The target is a bacterial DUF7668 domain-containing protein.

Target sequence: MDLELSTFIPIIKEMVYHISIDDYASIERKGQNGDILVEDLAYVIHLYPYTIIPLPDEAFDLAESYFIEEKKSLDVYIPFWTKEEGRSDLMLALSCYINDGAEEVIIYDVYIP

Starting antibody Fv: VH: EVQLVQSGAEVKKPGSSVKVSCKASGYTFTYYLIHWVRQAPGQGLEWIGEINPARDETKYNQKFKDRATLTVDKSTSTAYMELSSLRSEDTAVYYCARQGFSLLPPTLEVWGQGTLVTVSS VL: DIQMTQSPSSVSASVGDRVTITCKASQSIGNYLAWYQQKPGKSPKLLIYKGGRLASGVPSRFSDSGSGTDFTLTISSLQPEDFATYFCQQYYSTPWTFGGGTKVEIK

Co-folded model of the target and the binder:
């Protein structure tokens, strides 16, 4: 089983699209919030002063990924993009894995380095 | 070190205006909201409003909406609060404060030293 | 607007005492509550925020409990540097509102 970033790119793009349109219900329905309450996620995203937009294809050239043997997961760090900045300093931290043959992506941090 | 340094104390006559400055340093100015809060003698803390420095977007306490103006100068990393039509009950210490940023969102974690504005005849 | 009712207005206490301060919101604020310490002539200092999390550098003798409308700040063993005025604050909705304050004085 290959855990490669390319396997998860479509899910990550869709997730950020939902964030960009304030659709946290879709995030929660898919369990992508993990242990984070969706209202806390929404609060933090709205606290950031710039406007989150969907990720362009070049965004994934800037992603860093690390395989975590203990979890059998790929940790992915990727910048958000904003209307005002293009590439943002705001980072999205994800845990990506295969569960019963299905690709899953879980948010575990949103931060400014 | 993250710091907010405010302008000095002011003595004003009723009906005039005051403009308090808040110079930020030690962080990226446009990434964090700046809030303004005042404290009158013998009274609690009162929220005036907030400004998003990236977009110049403001929210005001309705009590101050017609008299308070929050602005920023991004080139100097400075926030401003102007209060017009001053009355004696506007005598207070005025604070700027920066809201923090994390998934467990903090509130006003860094405060300026305060600016005493005294309104008297 | 959400009113924050803080009690007591003052507490007379000795070093080593356990001090509790209560704060009641006029409607639910979830756990979007903060506590500040303020010494005379100084700005407020953030102690505790959302869900009872301690701000950086705040000693573990400070704790908070509660959610919804009723909150309590506890200082488990009062130290000489803890004599100050304490404010609660909700940041659930604008306008943000503060409690009236509790002055902790040396007995």
């Amino acid at each position: 089983m290959d855990l490669e970033l390319s396997t998860f790119i479509p899910i990550i793009k869709e997730m950020v699209y939902h964030i960009s349109i304030d659709d946290y219900a879709s995030i929660e329905r898919k369990g992508q919030n993990g242990d984070i309450l969706v209202e806390d996620l929404a609060y933090v995203i709205h606290l950031y002063p710039y406007t989150i937009i969907p990720l362009p294809d070049e965004a994934f050239d800037l992603a860093e990924s690390y395989f975590i043997e203990e979890k059998k997961s790929l940790d992915v760090y990727i910048p958000f993009w904003t209307k005002e900045e293009g590439r943002s300093d705001l980072m999205l931290a994800l845990s990506c894995y295969i569960n019963d043959g299905a690709e899953e992506v879980i948010i575990y941090d949103v931060y400014i380095p | 070190e993250v710091q907010l340094v405010q302008s000095g104390a002011e003595v004003k006559k009723p009906g005039s205006s005051v403009k308090v400055s808040c110079k930020a340093s030690g962080y990226t100015f446009t990434y964090y909201l700046i809030h303004w809060v005042r404290q009158a003698p013998g009274q609690g803390l009162e929220w005036i409003g907030e400004i998003n420095p990236a977009r110049d977007e403001t929210k005001y306490n309705q009590k101050f909406k017609d008299r308070a103006t929050l602005t920023v100068d991004k080139s100097t990393s400075t926030a401003y609060m102007e209060l017009s039509s001053l009355r004696s009950e506007d005598t207070a210490v005025y604070y700027c404060a920066r809201q923090g940023f994390s998934l467990l969102p903090p509130t006003l974690e860094v405060w300026g030293q305060g600016t005493l504005v005294t309104v008297s005849s | 607007d959400i009113q924050m009712t803080q009690s007591p207005s003052s507490v007379s206490a000795s070093v080593g005492d356990r001090v509790t301060i209560t704060c009641k919101a006029s409607q639910s604020i979830g756990n979007y509550l903060a506590w500040y310490q303020q010494k005379p002539g100084k700005s407020p200092k953030l102690l505790i925020y959302k869900g009872g999390r301690l701000a950086s550098g705040v000693p573990s003798r400070f704790s908070d409990s509660g959610s919804g409308t009723d909150f309590t700040l506890t200082i488990s063993s009062l130290q000489p540097e803890d004599f100050a005025t304490y404010f609660c604050q909700q940041y659930y909705s604008t306008p943000w509102t503060f409690g009236g304050g509790t002055k902790v004085e040396i007995k």

Every structure and effect described here came from comparing computer predictions, and none was measured.

The first variant carried heavy Ser102→Tyr in CDR-H3 (numbering runs sequentially along each chain), where the serine only grazed target Val44. Computed binding fell steeply against the starting design, which remained the reference. The variant could not be placed reliably on the target, perhaps because this spot had little room for a ring.

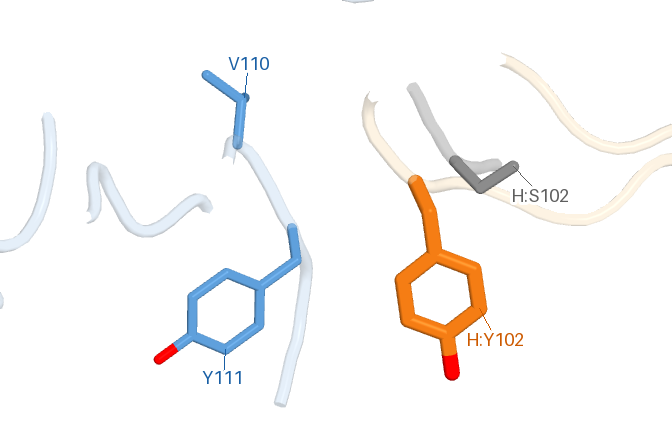
Heavy Ser102→Tyr beside target Val110 and Tyr111, with the old side chain gray, the new one orange and the target's residues blue. Throughout, dashed lines are the polar contacts of just the one model drawn; the text goes by what most predictions agree on, which may be fewer bonds.

Heavy Gln99→Phe replaced a CDR-H3 residue that hydrogen-bonded to target Tyr43 and lay against Leu47. The edit was predicted to be harmless but no help, and was not kept. The antibody shifted, with the phenylalanine resting on target Tyr43 and heavy Glu50 supplying a hydrogen bond to it, which may have offset the one lost.

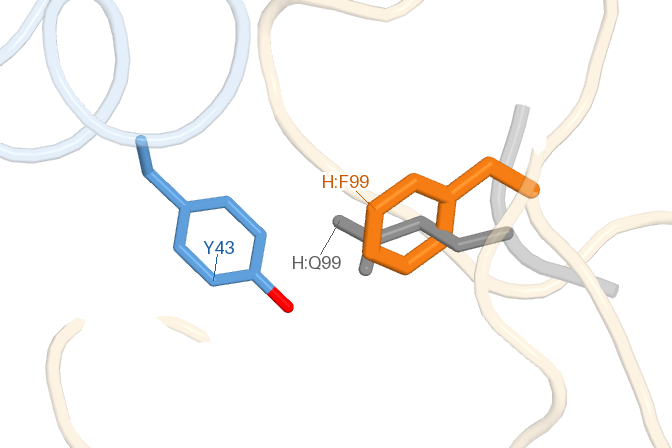
Heavy Gln99→Phe near target Tyr43, with the old binder overlaid on the new pose.

In CDR-H2, heavy Asn52→Ile was paired with heavy Arg55→Ile. Both original residues hydrogen-bonded to the backbone of target Pro49, and the arginine also bonded to Thr51 and formed a salt bridge with Glu84. The pair underperformed badly in silico. No dependable complex emerged, plausibly because isoleucine side chains can make none of those polar links.

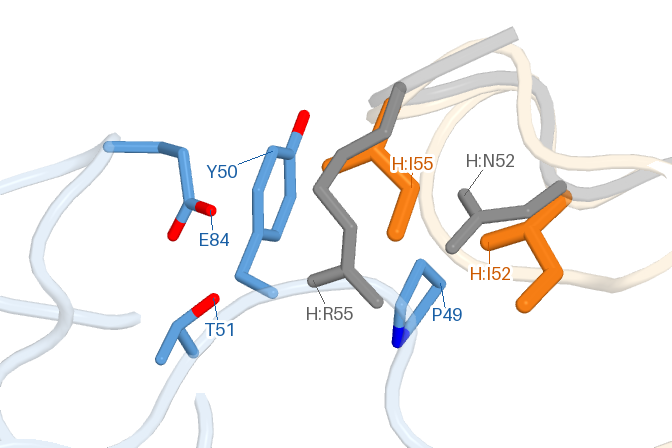
Heavy Asn52→Ile and Arg55→Ile, overlaid on the earlier pose, with target Pro49, Tyr50, Thr51 and Glu84.

Heavy Phe101→His altered a CDR-H3 ring nestled among target Val44, Leu47, Tyr48, Leu90, Tyr111 and Ile112. This was predicted to be very harmful. The binding mode became uncertain, and the smaller, more polar histidine was probably a poor match for so greasy a pocket.

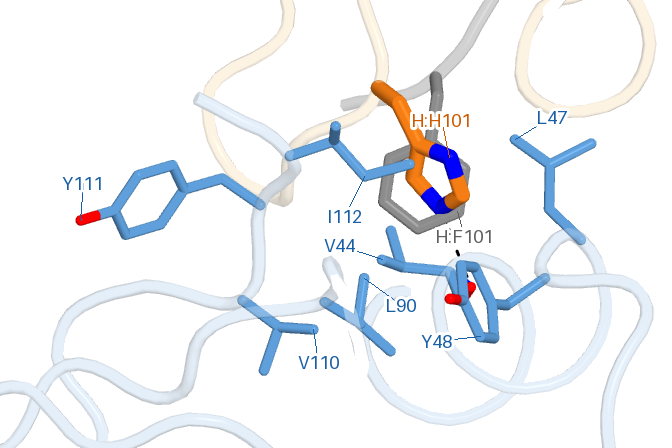
Heavy Phe101→His among target Val44, Leu47, Tyr48, Leu90 and Ile112.

Heavy Leu103→Val and Leu104→Phe changed neighbors in CDR-H3. Leu103 touched target Ile36, Leu41, Val44, Asp109 and Val110, while Leu104 had no consistent partner. Computed binding went up sharply, and this variant became the reference. The valine kept the leucine's hydrophobic partners, and the phenylalanine reached target Ile36. Heavy Arg55 also gained hydrogen bonds to the backbone of target His46 and Leu47. A more compact residue at 103 may have seated the loop better, though this variant could not apportion credit between the edits.

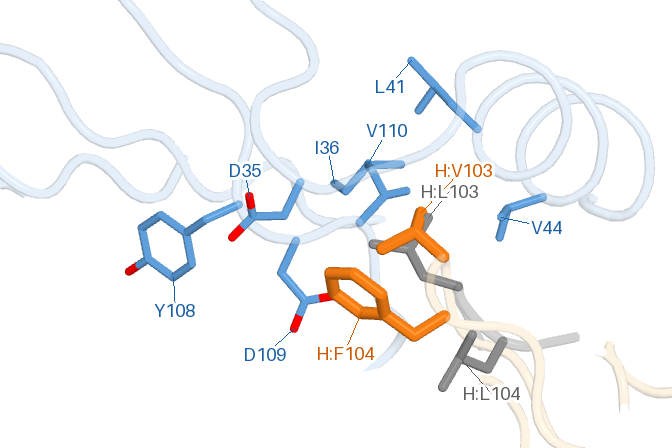
Heavy Leu103→Val and Leu104→Phe with target Ile36, Leu41, Val44, Tyr108, Asp109 and Val110.

Further along the loop, heavy Pro105→Leu replaced a proline that leaned on target Asp40. The variant outperformed the reference in silico and took its place. Leucine touched both Asp40 and Tyr43 on the target helix. Hydrogen bonds also appeared from heavy Gln99 to target Tyr43, from heavy Ser102 to target Asp109, and between the backbones of heavy Val103 and target Val110. Removing the rigid proline probably let the loop settle against the target's strand.

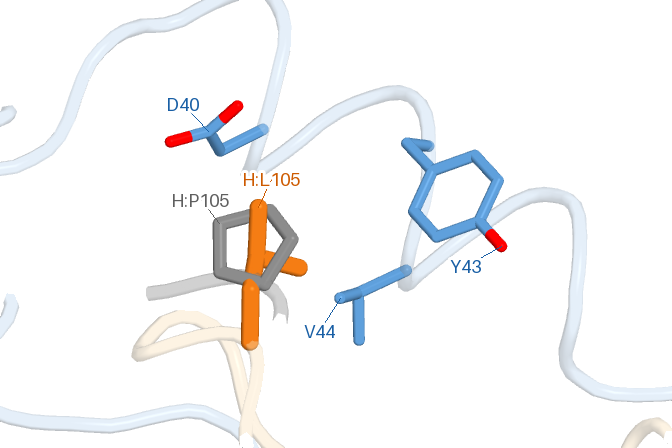
Heavy Pro105→Leu beside target Asp40, Tyr43 and Val44.

Heavy Thr30→Ile changed a CDR-H1 residue that by now only brushed target Pro49. Computed binding was essentially unchanged, and the reference stood. The isoleucine made only glancing contact with target Pro49 and Tyr50, as might be expected of a tolerant position on the rim.

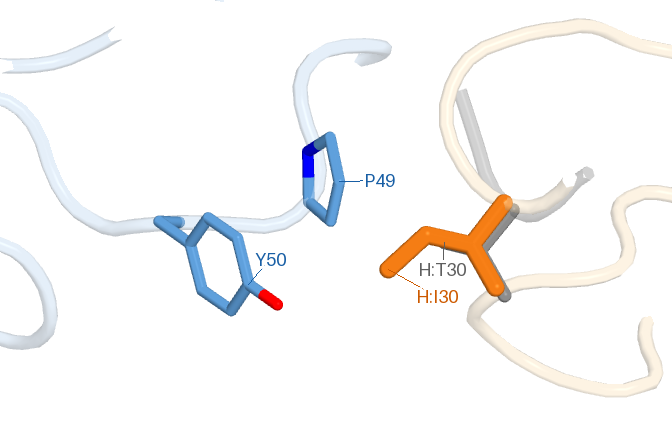
Heavy Thr30→Ile near target Pro49 and Tyr50.

Heavy Thr30→Ile was then combined with heavy Phe104→Leu. The threonine skimmed target Pro49, and the phenylalanine lay across target Ile36, Tyr108 and Asp109. Together the edits were predicted to be helpful, and both entered the reference. Ile30 stayed peripheral, while Leu104 touched only target Asp109. Since the edit at 30 had been neutral alone, the return to leucine was the likelier cause, although its reduced contact does not explain the gain. This also hinted that heavy Val103 had driven the earlier paired improvement.

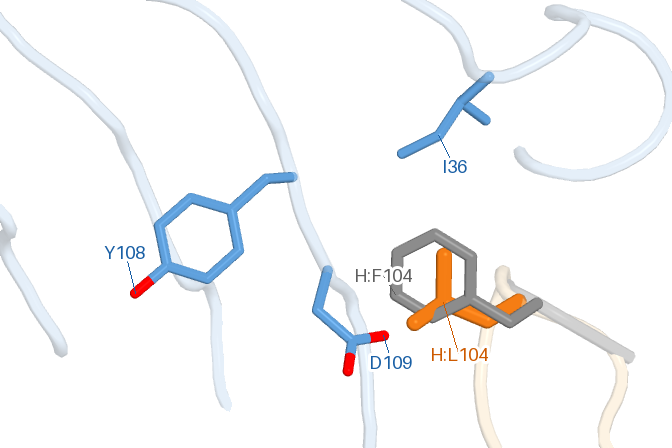
Heavy Phe104→Leu with target Ile36, Tyr108 and Asp109.

Heavy Phe101→Ile put a branched aliphatic side chain in place of the ring contacting target Val44, Leu47, Tyr48, Leu90 and Ile112. Computed binding dropped a long way. Isoleucine preserved a backbone hydrogen bond with target Ile112 and still touched it and Leu47, but lost Val44, Tyr48 and Leu90. Being hydrophobic was apparently not enough without the ring's reach.

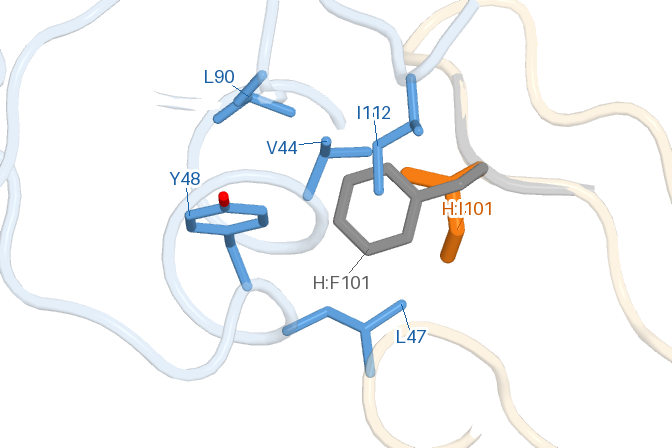
Heavy Phe101→Ile among target Val44, Leu47, Tyr48, Leu90 and Ile112.

Another variant joined heavy Ser102→Arg to heavy Val103→Tyr. The serine hydrogen-bonded to target Asp109, and the valine fitted among target Ile36, Asp40, Leu41, Asp109 and Val110. It underperformed by a wide margin in silico. The prediction gave no trustworthy arrangement, suggesting that this closely fitted stretch could not absorb so much bulk, even with an aspartate nearby to attract the arginine.

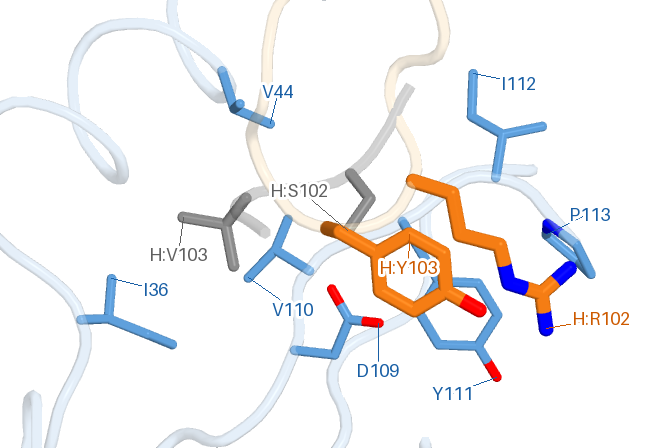
Heavy Ser102→Arg and Val103→Tyr, overlaid on the earlier pose, with target Ile36, Val44 and Asp109 through Pro113.

Heavy Tyr32→Val in CDR-H1 came with light Lys50→Gly in CDR-L2. The tyrosine rested on target Ile112, and the lysine formed a salt bridge with target Asp40. The combination was predicted to be strongly harmful. Neither replacement kept a lasting contact, and the bond from heavy Gln99 to target Tyr43 vanished too. Lost packing, lost charge pairing or both could have been responsible.

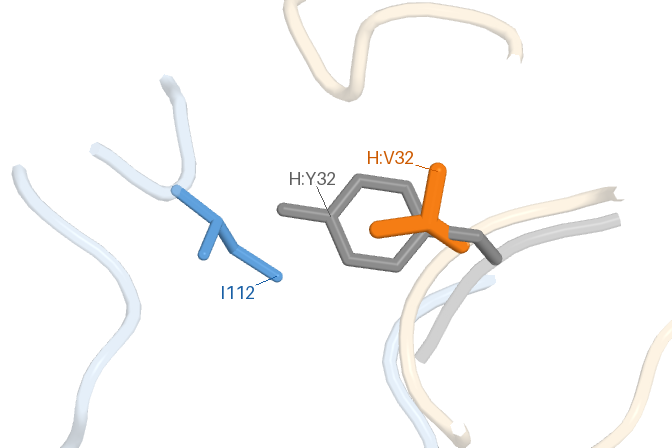
Heavy Tyr32→Val beside target Ile112.

Heavy Tyr31→Asn shortened a CDR-H1 residue that spread over target Tyr48, Pro49, Asp89 and Ile112 and hydrogen-bonded to Asp89. Computed binding went far down. Asparagine retained that bond and the Ile112 contact but no longer reached Tyr48 or Pro49, and light Tyr32 lost its hold on target Asp40. The hydrogen bond alone seemingly could not stand in for a broad aromatic surface.

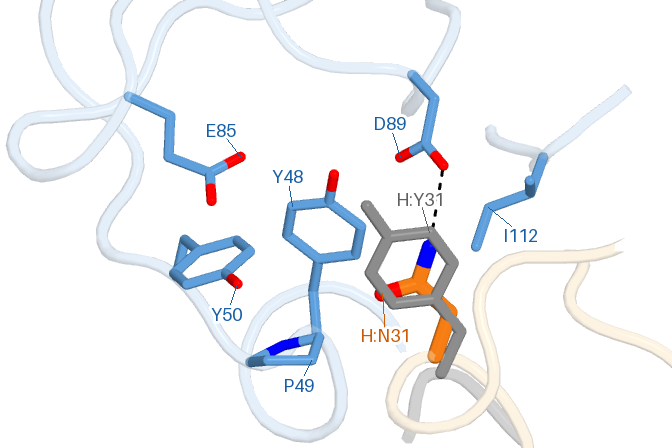
Heavy Tyr31→Asn with target Tyr48, Pro49, Asp89 and Ile112.

Heavy Tyr31→Leu and Phe101→Leu exchanged the rings that shared target Tyr48 and Ile112. In silico, the variant greatly underperformed the reference. Leu31 lost target Asp89, and Leu101 lost target Tyr48 and Leu90. The effects could not be separated, but both fitted the idea that smaller side chains leave these sites underfilled.

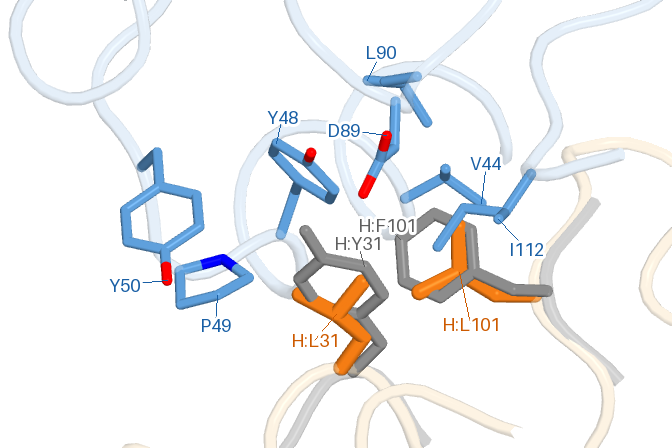
Heavy Tyr31→Leu and Phe101→Leu among target Val44, Tyr48, Pro49, Asp89, Leu90 and Ile112.

Heavy Leu33→Trp in CDR-H1 was tried with heavy Ser102→Ile, replacing a contact with target Leu47 and a hydrogen bond to target Asp109. A large loss of computed binding followed. The antibody's placement was too uncertain to read contacts from, but either larger residue might have crowded the interface, and isoleucine has no hydroxyl to offer the aspartate.

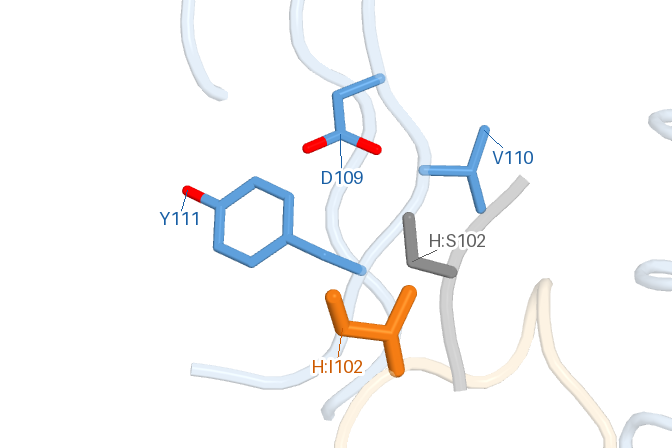
Heavy Ser102→Ile beside target Asp109, Val110 and Tyr111.

Heavy Ser102→Phe and Val103→Ile changed the residues bonded to target Asp109 and to the backbone of target Val110, respectively. These edits were predicted to do considerable harm. Ile103 kept the backbone bond and much of the valine's packing, whereas Phe102 traded the serine's hydrogen bond for contact with target Tyr111. Heavy Tyr32, Arg55 and Gln99 each lost an interaction, so the added bulk may have nudged the surrounding loops out of position.

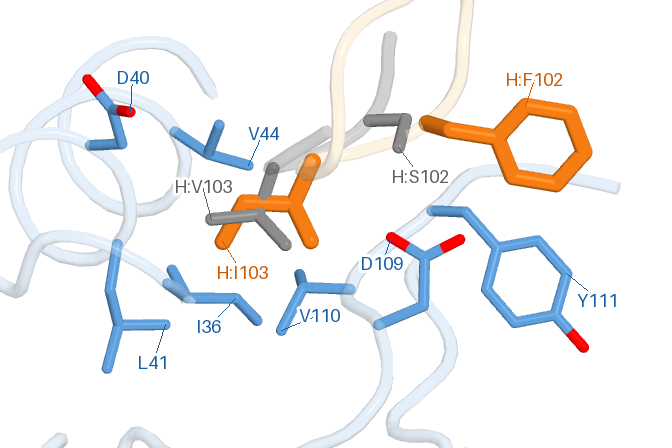
Heavy Ser102→Phe and Val103→Ile with target Ile36, Leu41, Val44, Asp109, Val110 and Tyr111.

Heavy Tyr31→Phe removed the hydroxyl from the residue bonded to target Asp89, while heavy Phe101→Arg replaced the ring in the pocket around target Val44 and Leu90. The variant underperformed severely in silico. Phe31 kept its packing without the bond. Arg101 hydrogen-bonded to the backbone of target Val44 and Leu47 but lost Leu90, and those bonds probably did not repay the cost of putting a charge in hydrophobic surroundings. Either edit may have contributed.

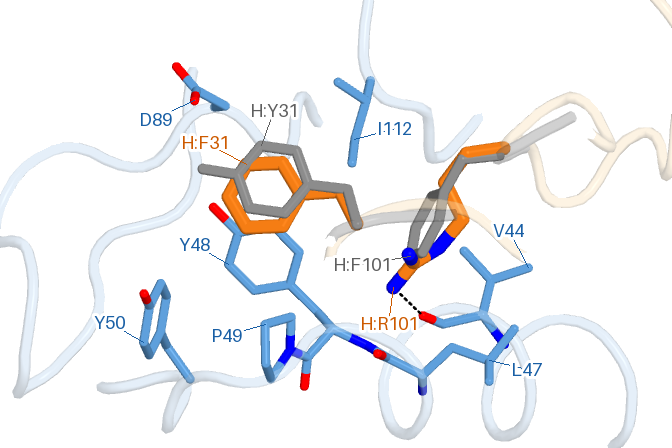
Heavy Tyr31→Phe and Phe101→Arg among target Val44, Leu47, Tyr48, Asp89 and Ile112.

Heavy Tyr31→Phe was also paired with heavy Leu105→Phe, altering the partner of target Asp89 and the leucine lying against target Asp40 and Tyr43. Computed binding declined sharply. Phe31 again lacked the hydrogen bond, and Phe105 left the helix, making only faint contact with target Asp109. The missing hydroxyl and an ill-fitting ring at 105 were both plausible causes, and neither was tested alone.

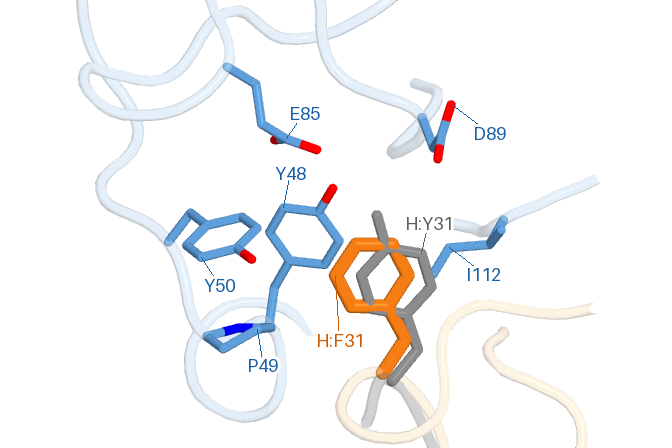
Heavy Tyr31→Phe with target Tyr48, Pro49, Tyr50, Asp89 and Ile112.

The best design overall carried heavy Thr30→Ile, Leu103→Val and Pro105→Leu, with heavy position 104 back at its original leucine. It far outperformed the starting antibody in silico, and its interface was predicted with confidence.

Final design: VH: EVQLVQSGAEVKKPGSSVKVSCKASGYTFIYYLIHWVRQAPGQGLEWIGEINPARDETKYNQKFKDRATLTVDKSTSTAYMELSSLRSEDTAVYYCARQGFSVLLPTLEVWGQGTLVTVSS VL: DIQMTQSPSSVSASVGDRVTITCKASQSIGNYLAWYQQKPGKSPKLLIYKGGRLASGVPSRFSDSGSGTDFTLTISSLQPEDFATYFCQQYYSTPWTFGGGTKVEIK

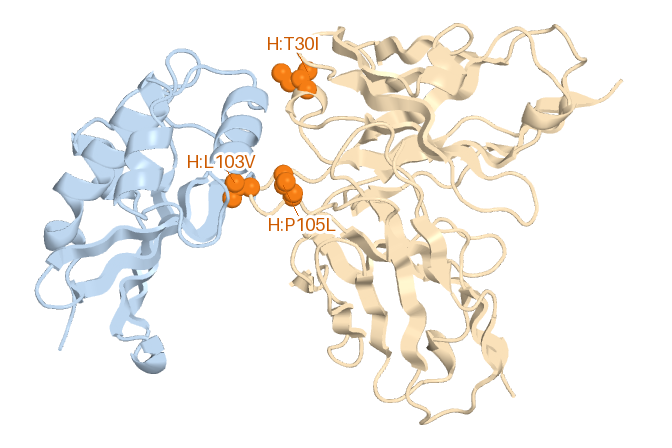
The final complex, with the target pale blue, the binder pale orange and the side chains that differ from the start as orange spheres.

Against this target, the predictions favored aromatic anchors at heavy 101 and 31. Phenylalanine at 101 filled the pocket formed by target Val44, Leu47, Tyr48, Leu90 and Ile112, while tyrosine at 31 covered target Tyr48 and Pro49 and hydrogen-bonded to Asp89. Along the target's strand, they favored compact residues: serine at heavy 102 for target Asp109, and valine at heavy 103 pairing backbones with target Val110. Leucine was preferred at heavy 105, against the helix, and probably at heavy 104, while heavy 30 accepted either threonine or isoleucine.

Around that core, the favored design kept its polar links, with heavy Arg55 on the target backbone from His46 to Tyr48, heavy Gln99 on target Tyr43, and light Tyr32 and Lys50 on target Asp40. The predictions argued against replacing either aromatic anchor or enlarging heavy 102. On the less direct evidence of paired edits, they also disfavored bulky rings at heavy 33, 103 and 105, and stripping the polar side chains from CDR-H2 or light 50.